Biochemist: The target is bacterial thioredoxin: MAAINVNEDDFDGVVTESETPVVVDFWAEWCGPCKQMSPHLEAVSEEMTGKVKIVKVNVDDYPLVGARYGVRGLPTLLMFKGGKVTATRNGAMNRQALTDWIKQSL

The starting design is a 78-residue minibinder: PLSDDEIDAVADRVLDEFERRFRRPASPGNRRRFRAHFRRRYRALRRQAGIDDAAIIRLLALGSPIMAEYVRNLLSSQ

Backbone model:
């Protein structure tokens, strides 16, 4: 399943109410490392369909979501399980590091 | 709600403070880009329910880590 963009109205339904663990990628168009990581995130989302859901939040379009979770820099990844943040990663990752981080956080 | 001129005036003051913090002046072109970016974020926050202009300005101001990262990126491109 491809990663999807989420707005503030959809966030709780997609993320906090999900039965599957959710990785949330906080990004912006001006963030070069975010854009470099995006293909890796899409690949992992497809590879791990059913095991983890990957969603993306644009911090310029939806600044209150980032503020709510204390996002201080980009990219930031949060793992949600049962509606709670259970893991945090700051900074971009290559494909293998991203896969490893997600597997370790499940 | 703030007029465009009022938004730009706030944006200019915020950018002036970042220039001092980072010890790097913005080019006139980057000041125009910052104003545009500031307006975009103001409008995004304005659309969101339950938030007034004072709260919006606090979220967009000097203490915003995301705004600081944006400005750092902006100034690195000049």
């Amino acid at each position: 399943m491809a990663a999807i963009n989420v707005n503030e109205d959809d966030f709780d339904g997609v993320v906090t109410e999900s039965e599957t663990p959710v990785v949330v990628d906080f990004w912006a168009e001006w963030c070069g490392p975010c854009k470099q990581m995006s293909p890796h995130l899409e690949a992992v989302s497809e590879e791990m369909t059913g095991k983890v859901k990957i969603v993306k939040v644009n911090v310029d379009d939806y600044p209150l979501v980032g503020a709510r979770y204390g996002v201080r820099g980009l990219p930031t990844l949060l793992m949600f399980k049962g509606g709670k943040v259970t893991a945090t990663r700051n900074g971009a990752m290559n494909r293998q590091a991203l896969t490893d981080w997600i597997k370790q956080s499940l | 709600p703030l007029s465009d001129d009022e938004i730009d005036a706030v944006a200019d003051r915020v950018l002036d403070e970042f220039e001092r913090r980072f010890r790097r002046p913005a080019s006139p072109g980057n000041r125009r880009r910052f104003r545009a970016h500031f307006r975009r974020r103001y409008r995004a926050l304005r659309r969101q329910a339950g938030i007034d202009d004072a709260a919006i300005i606090r979220l967009l101001a000097l203490g915003s880590p995301i705004m600081a990262e944006y400005v750092r990126n902006l100034l690195s491109s000049q």

How does it sit?

Structural biologist: The structures are models, and every effect on binding is a computed judgment of the interface, not a measurement. On binder helix 2, Arg40 and Arg41 form salt bridges with target Asp61 and Asp60, respectively. Further along, Ala44 and Leu45 cover target Pro63, and Gln48 meets target Glu8 and Leu64. On binder helix 4, Pro65 rests against target Arg72, while Ile66, Glu69 and Tyr70 gather around target Trp30. Binder Glu69 also hydrogen-bonds to the backbone of target Leu74.

Biochemist: With that as the parent sequence, what does P65E do?

Structural biologist: Predicted affinity falls sharply. Proline lay against target Arg72, and although glutamate might seem a natural partner for arginine, the variant cannot be placed reliably. Proline's rigid ring may matter more than complementary charge.

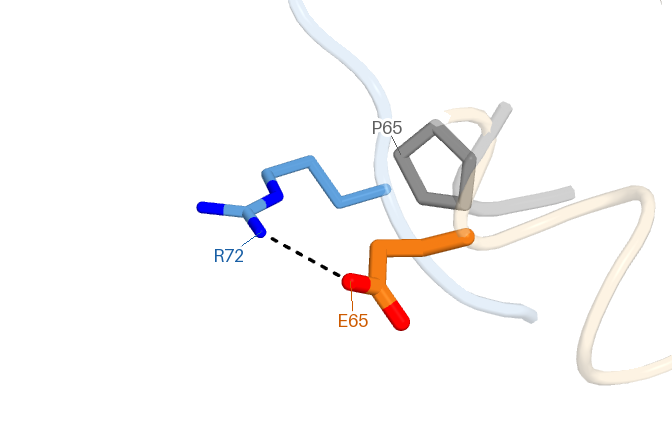
P65E beside target Arg72, with the old side chain gray, the new one orange and target residues blue. These views use one predicted model apiece and draw its polar contacts as dashes; only those that persist from model to model count as bonds in the text.

Biochemist: What about R41L?

Structural biologist: Predicted binding is greatly improved, and this becomes the parent sequence. Arginine's salt bridge to target Asp60 and hydrogen bond to the Val59 backbone give way to leucine packing against Asp60. Binder Ile66 gains target Val71 and Arg72, while binder Glu69 loses target Gly73. A compact nonpolar residue may let both helices settle better.

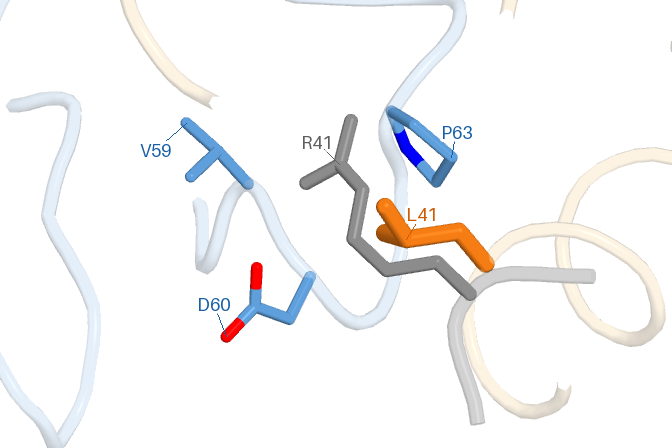
R41L with target Val59, Asp60 and Pro63.

Biochemist: And Y70L, on helix 4?

Structural biologist: That is expected to be a much weaker binder. Tyrosine leaned on target Trp30, and with leucine no dependable binding arrangement emerges. The tryptophan plausibly prefers a broad aromatic neighbor.

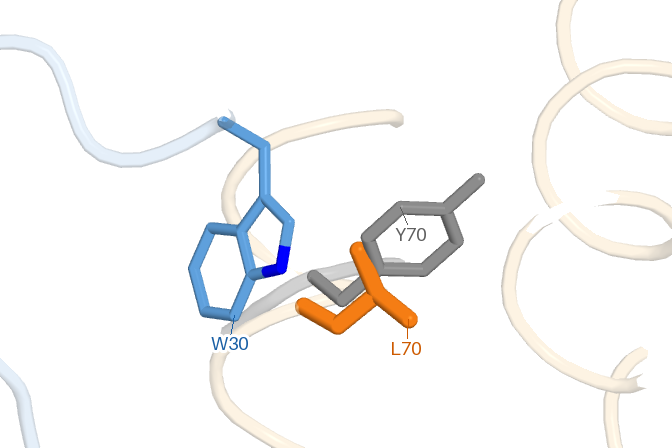
Y70L beside target Trp30.

Biochemist: How does L41F+L45E+E69D fare?

Structural biologist: Computed binding goes down steeply, and the binder's position becomes uncertain. Phenylalanine adds bulk near target Asp60, glutamate puts charge where leucine covered target Pro63 and Leu64, and aspartate shortens the reach toward target Leu74. Any of these could contribute.

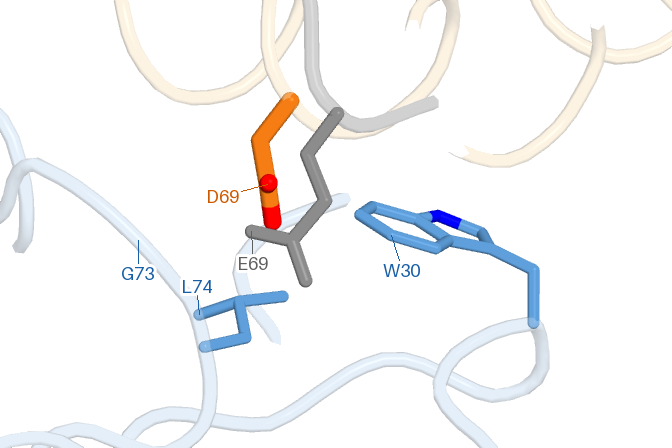
E69D with target Trp30, Gly73 and Leu74.

Biochemist: What happens with E19A+G50D+A68E?

Structural biologist: Predicted binding is reduced. These binder positions lie in helix 1, a loop and helix 4, respectively. None touches the target consistently before or after, so the contacts offer no explanation.

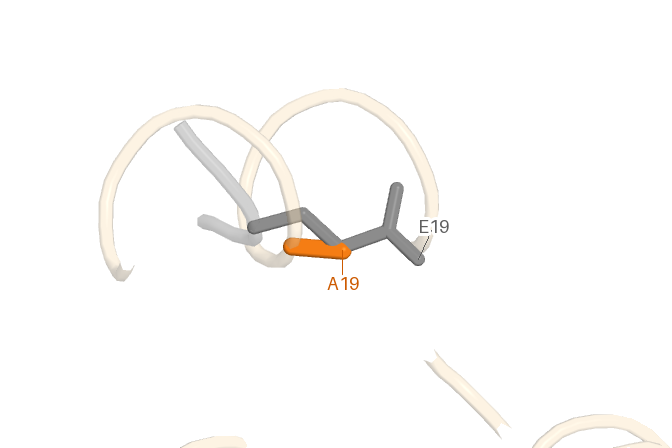
E19A, with no target residue near enough to draw.

Biochemist: And R40H+L45W+Q48R, all on helix 2?

Structural biologist: The combination is computed to be strongly unfavorable. His40 stays against target Asp60 but trades the Asp61 salt bridge for a hydrogen bond. Trp45 covers target Pro63 and Leu64, as leucine did. Where Gln48 grazed target Glu8 and Leu64, Arg48 lies against Glu8 and Tyr62 and hydrogen-bonds to the Asp61 backbone. The added bulk may fit awkwardly, but no single change can be blamed.

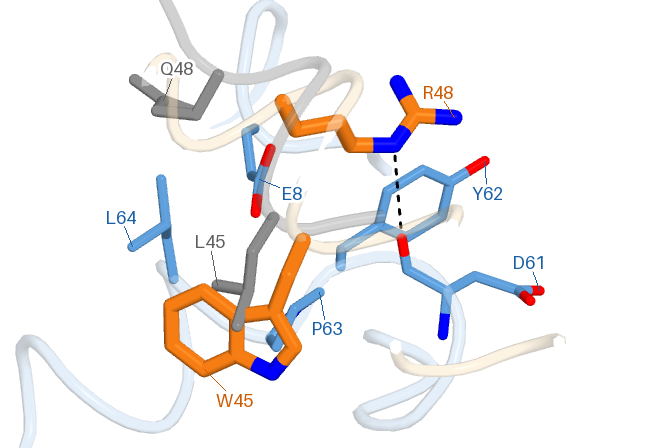
Q48R and L45W with target Glu8, Asp61, Tyr62, Pro63 and Leu64.

Biochemist: What does N30A+R40G+L45I do?

Structural biologist: Predicted affinity rises, and all three changes enter the parent sequence. Binder position 30 has no lasting target contact either way. Gly40 gives up arginine's contacts with target Asp60 and Asp61, while Ile45 keeps the nonpolar packing on target Pro63 and Leu64. The credit cannot be divided, but the Asp61 salt bridge appears dispensable.

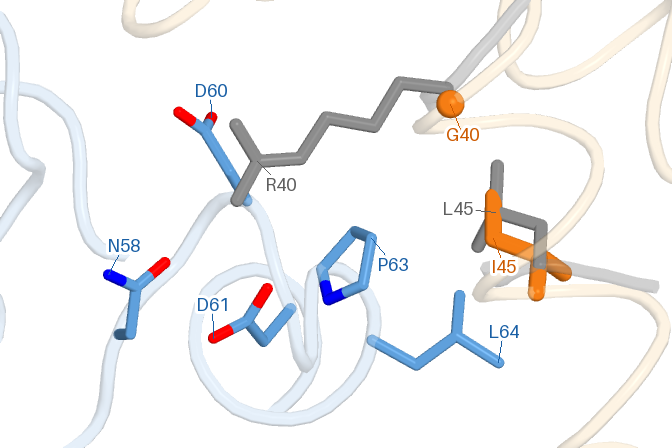
L45I and R40G with target Asn58, Asp60, Asp61, Pro63 and Leu64.

Biochemist: How about H37N+E69R+Y70F?

Structural biologist: Predicted binding is greatly reduced. In the parent sequence, His37 brushes target Trp30 and Asp60, Glu69 bonds to the target's Leu74 backbone, and both Glu69 and Tyr70 touch target Trp30. The variant has no trustworthy placement, perhaps because several neighbors of that tryptophan change together.

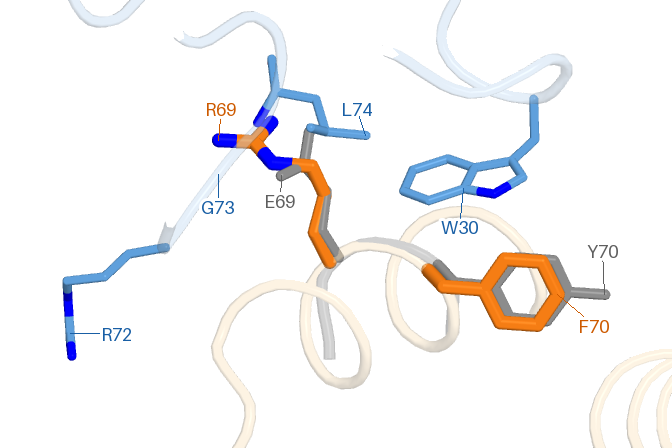
E69R and Y70F overlaid on the earlier design's pose, with target Trp30, Arg72, Gly73 and Leu74.

Biochemist: And E19A by itself?

Structural biologist: Predicted binding is essentially unchanged. Neither side chain on helix 1 steadily engages the target, which fits a tolerant position. The parent sequence keeps Glu19.

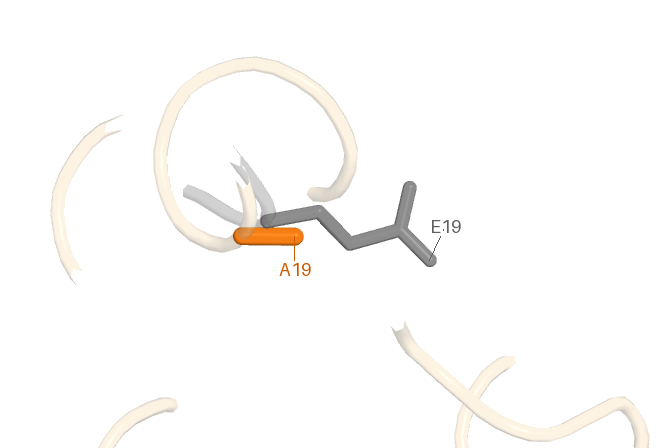
E19A, too far from the target for any of its residues to appear.

Biochemist: What does the trial with P65V show?

Structural biologist: Computed binding goes down a long way. Valine touches target Arg72 just as proline does, so contact alone does not explain it. Since glutamate also fared badly, I would infer that proline helps shape the backbone of helix 4.

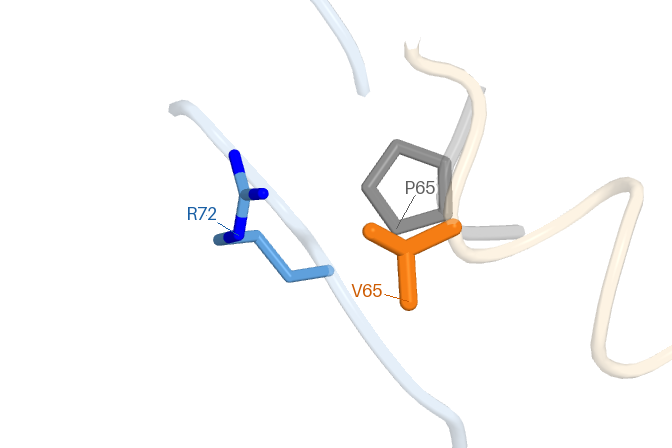
P65V beside target Arg72.

Biochemist: What about Q48Y+P65Y+I66L?

Structural biologist: This is expected to be a far weaker binder. In the parent sequence, Gln48 bonds to the target's Asp61 backbone and touches Tyr62, Pro65 meets target Arg72, and Ile66 nestles between target Trp30 and the loop from Val71 to Leu74. The variant's contacts are too uncertain to describe. Losing proline may be enough, so Tyr48 and Leu66 cannot be judged separately.

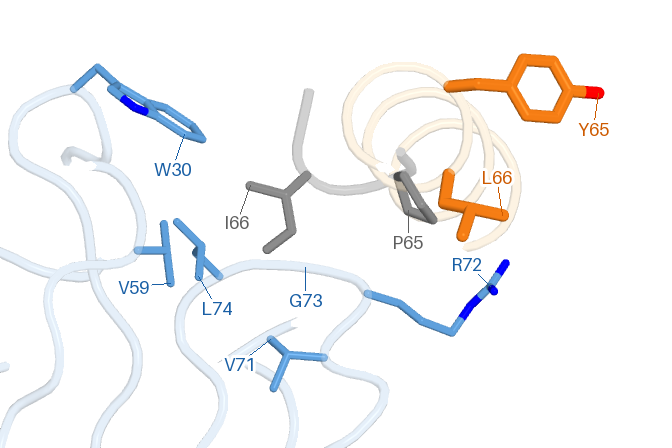
I66L and P65Y overlaid on the earlier design's pose, with target Trp30, Val59 and Val71 through Leu74.

Biochemist: And L41F+A44L+E69Q?

Structural biologist: Predicted affinity falls heavily. Leu41 now touches target Asp60 and Pro63, whereas Phe41 keeps only Asp60. Leu44 meets target Pro63, as alanine did. Gln69 retains glutamate's contacts and adds packing against target Leu74, while binder Gln48 loses target Tyr62. The lost contacts hint at trouble on helix 2.

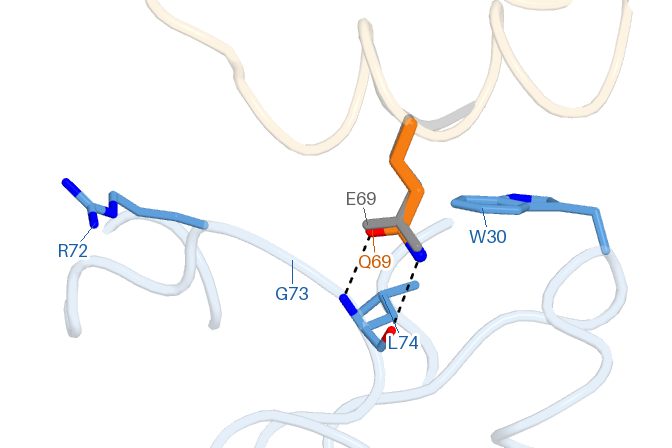
E69Q with target Trp30, Arg72, Gly73 and Leu74.

Biochemist: What does H37S do on helix 2?

Structural biologist: It is computed to be highly unfavorable. Histidine only skims target Trp30 and Asp60, yet with serine the binder finds no convincing seat. Such light contacts do not readily explain so large an effect.

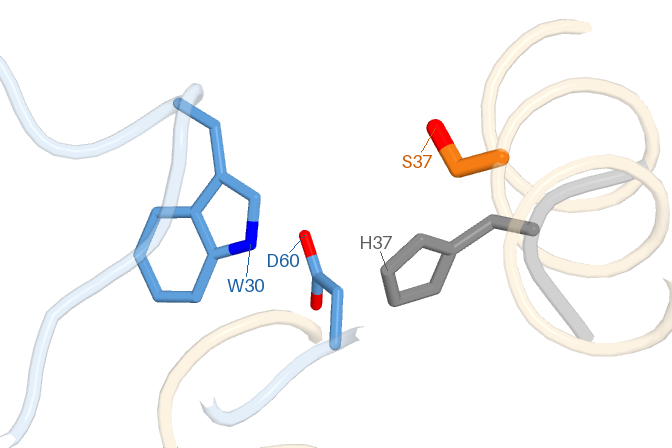
H37S with target Trp30 and Asp60.

Biochemist: And H37N?

Structural biologist: Again, predicted binding is severely reduced, and the placement is unreliable. Asparagine can mimic some of histidine's hydrogen bonding, but like serine it lacks the ring. That ring's shape may matter beside target Trp30 and Asp60.

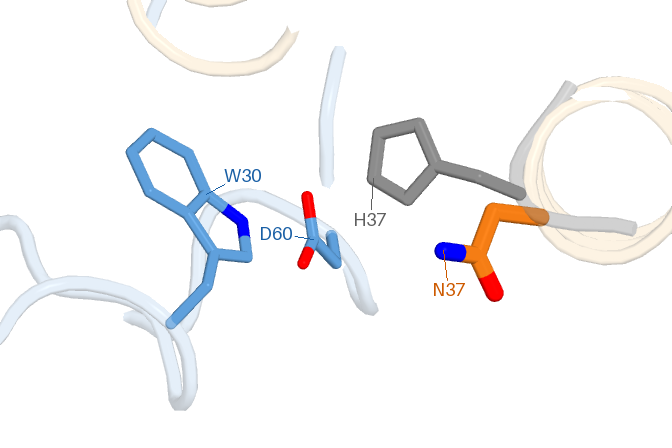
H37N overlaid on the earlier design's pose, with target Trp30 and Asp60.

Biochemist: How does Q48S+P65Q+E69L come out?

Structural biologist: Computed binding goes down. Ser48 exchanges contacts with target Asp61 and Tyr62 for a hydrogen bond to Glu8, and Gln65 still meets target Arg72. Leu69 keeps target Trp30 but loses the bond to the Leu74 backbone. That loss and the missing proline are both plausible causes.

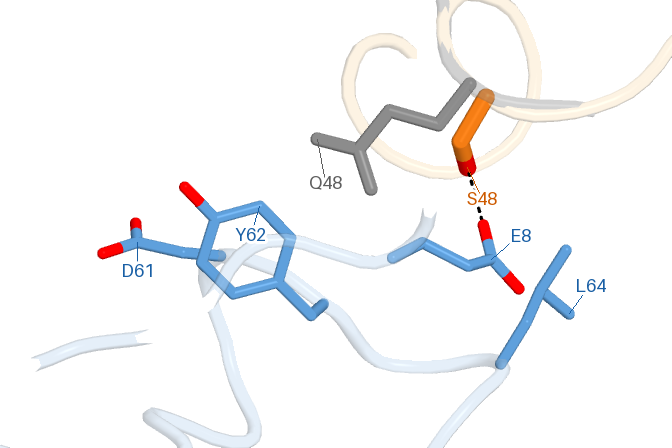
Q48S with target Glu8, Asp61, Tyr62 and Leu64.

Biochemist: What about E69Q alone?

Structural biologist: This is expected to be a stronger binder, and it becomes the parent sequence. Glutamine preserves the contact with target Trp30 and the Leu74 backbone bond, and adds packing against Leu74. Binder Asn73 also gains a hydrogen bond to the backbone of target Trp30. A neutral amide is probably easier to bury here than a carboxylate. Its companions in L41F+A44L+E69Q apparently masked the benefit.

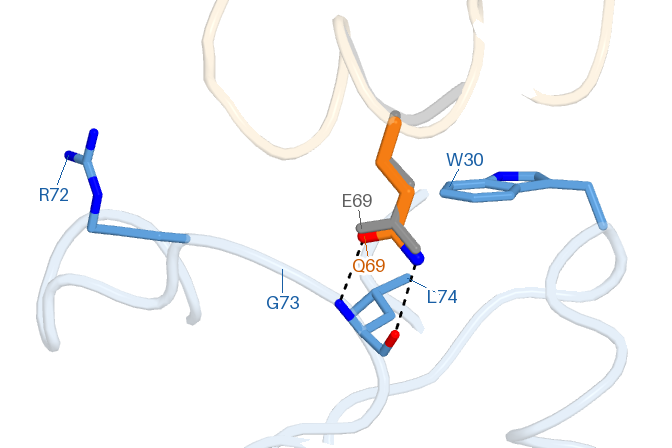
E69Q beside target Trp30, Arg72, Gly73 and Leu74.

Biochemist: And L41F alone?

Structural biologist: Predicted affinity falls steeply. Phenylalanine keeps target Asp60 but loses Pro63, and binder Ile66 loses target Arg72. Since leucine outperforms both arginine and phenylalanine, this site seems to need modest size as well as nonpolar character.

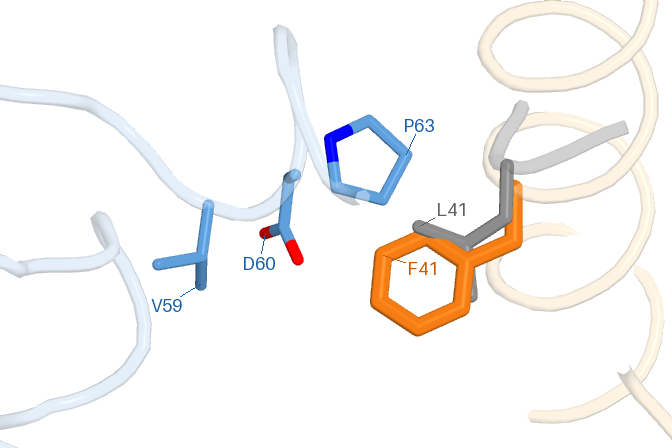
L41F with target Val59, Asp60 and Pro63.

Biochemist: What does A68E do?

Structural biologist: Predicted binding is about the same, so Ala68 stays. Neither residue holds a contact with the target. With E19A also neutral, the drop for E19A+G50D+A68E may reflect G50D or the combination, though the parent sequences differ.

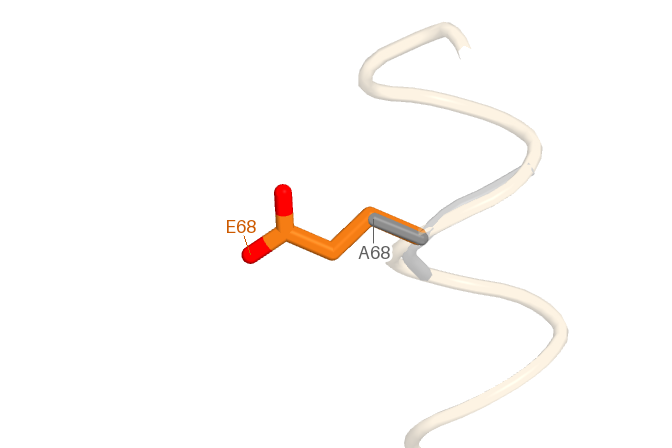
A68E, with no target residue close enough to show.

Biochemist: And A44N+I66V+Q69W?

Structural biologist: Together they are computed to be very unfavorable. Asn44 keeps target Pro63, adding contact with Asp61 and a bond to the Asp60 backbone. The smaller Val66 loses target Val59 and Leu74, though its backbone bonds to that of Arg72. Trp69 touches target Trp30 and Gly73 but gives up both packing and bonding with Leu74. The new hydrogen bonds seemingly cannot offset the lost hold on Leu74, though no change is isolated.

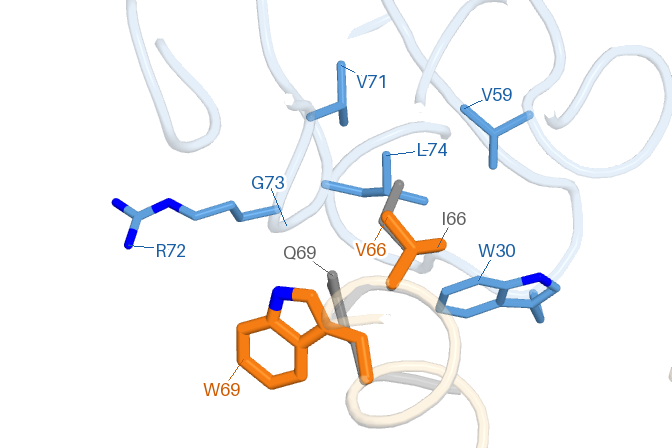
I66V and Q69W with target Trp30, Val59 and Val71 through Leu74.

Biochemist: Which design comes out best overall?

Structural biologist: The one carrying N30A+R40G+R41L+L45I+E69Q: PLSDDEIDAVADRVLDEFERRFRRPASPGARRRFRAHFRGLYRAIRRQAGIDDAAIIRLLALGSPIMAQYVRNLLSSQ

Its predicted binding is greatly improved over the start, and its interface is modelled with confidence.

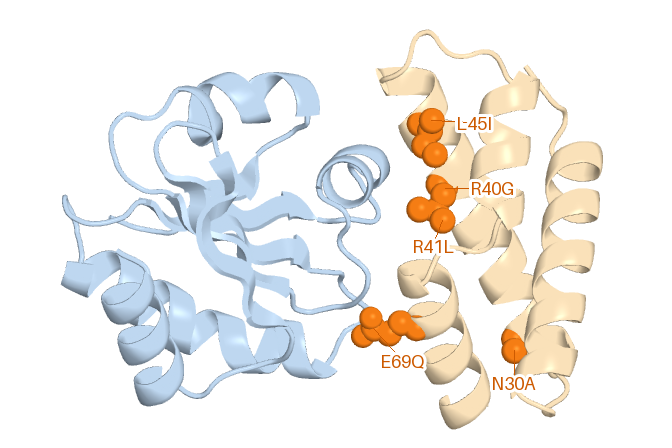
The final complex, with the target pale blue, the binder pale orange and side chains that differ from the start as orange spheres.

Biochemist: So what does this target want from a binder?

Structural biologist: The predictions favor compact nonpolar side chains on helix 2: Leu41 against target Asp60 and Pro63, Ala44 on target Pro63, and Ile45 over target Pro63 and Leu64. The target's aspartates need not be matched with arginines.

On helix 4, they favor Pro65 beside target Arg72, a branched Ile66 spanning target Trp30, Val59 and the Val71 to Leu74 loop, and a neutral Gln69 that bonds to the target's Leu74 backbone. Binder Tyr70 offers target Trp30 an aromatic partner, and binder Asn73 bonds to that tryptophan's backbone. The preferences at binder positions 44, 45 and 66 are less certain, because those changed only in combinations.

The predictions argue against arginine or phenylalanine at binder position 41, leucine at 70, and replacing Pro65 or His37, however light that histidine's contact looks.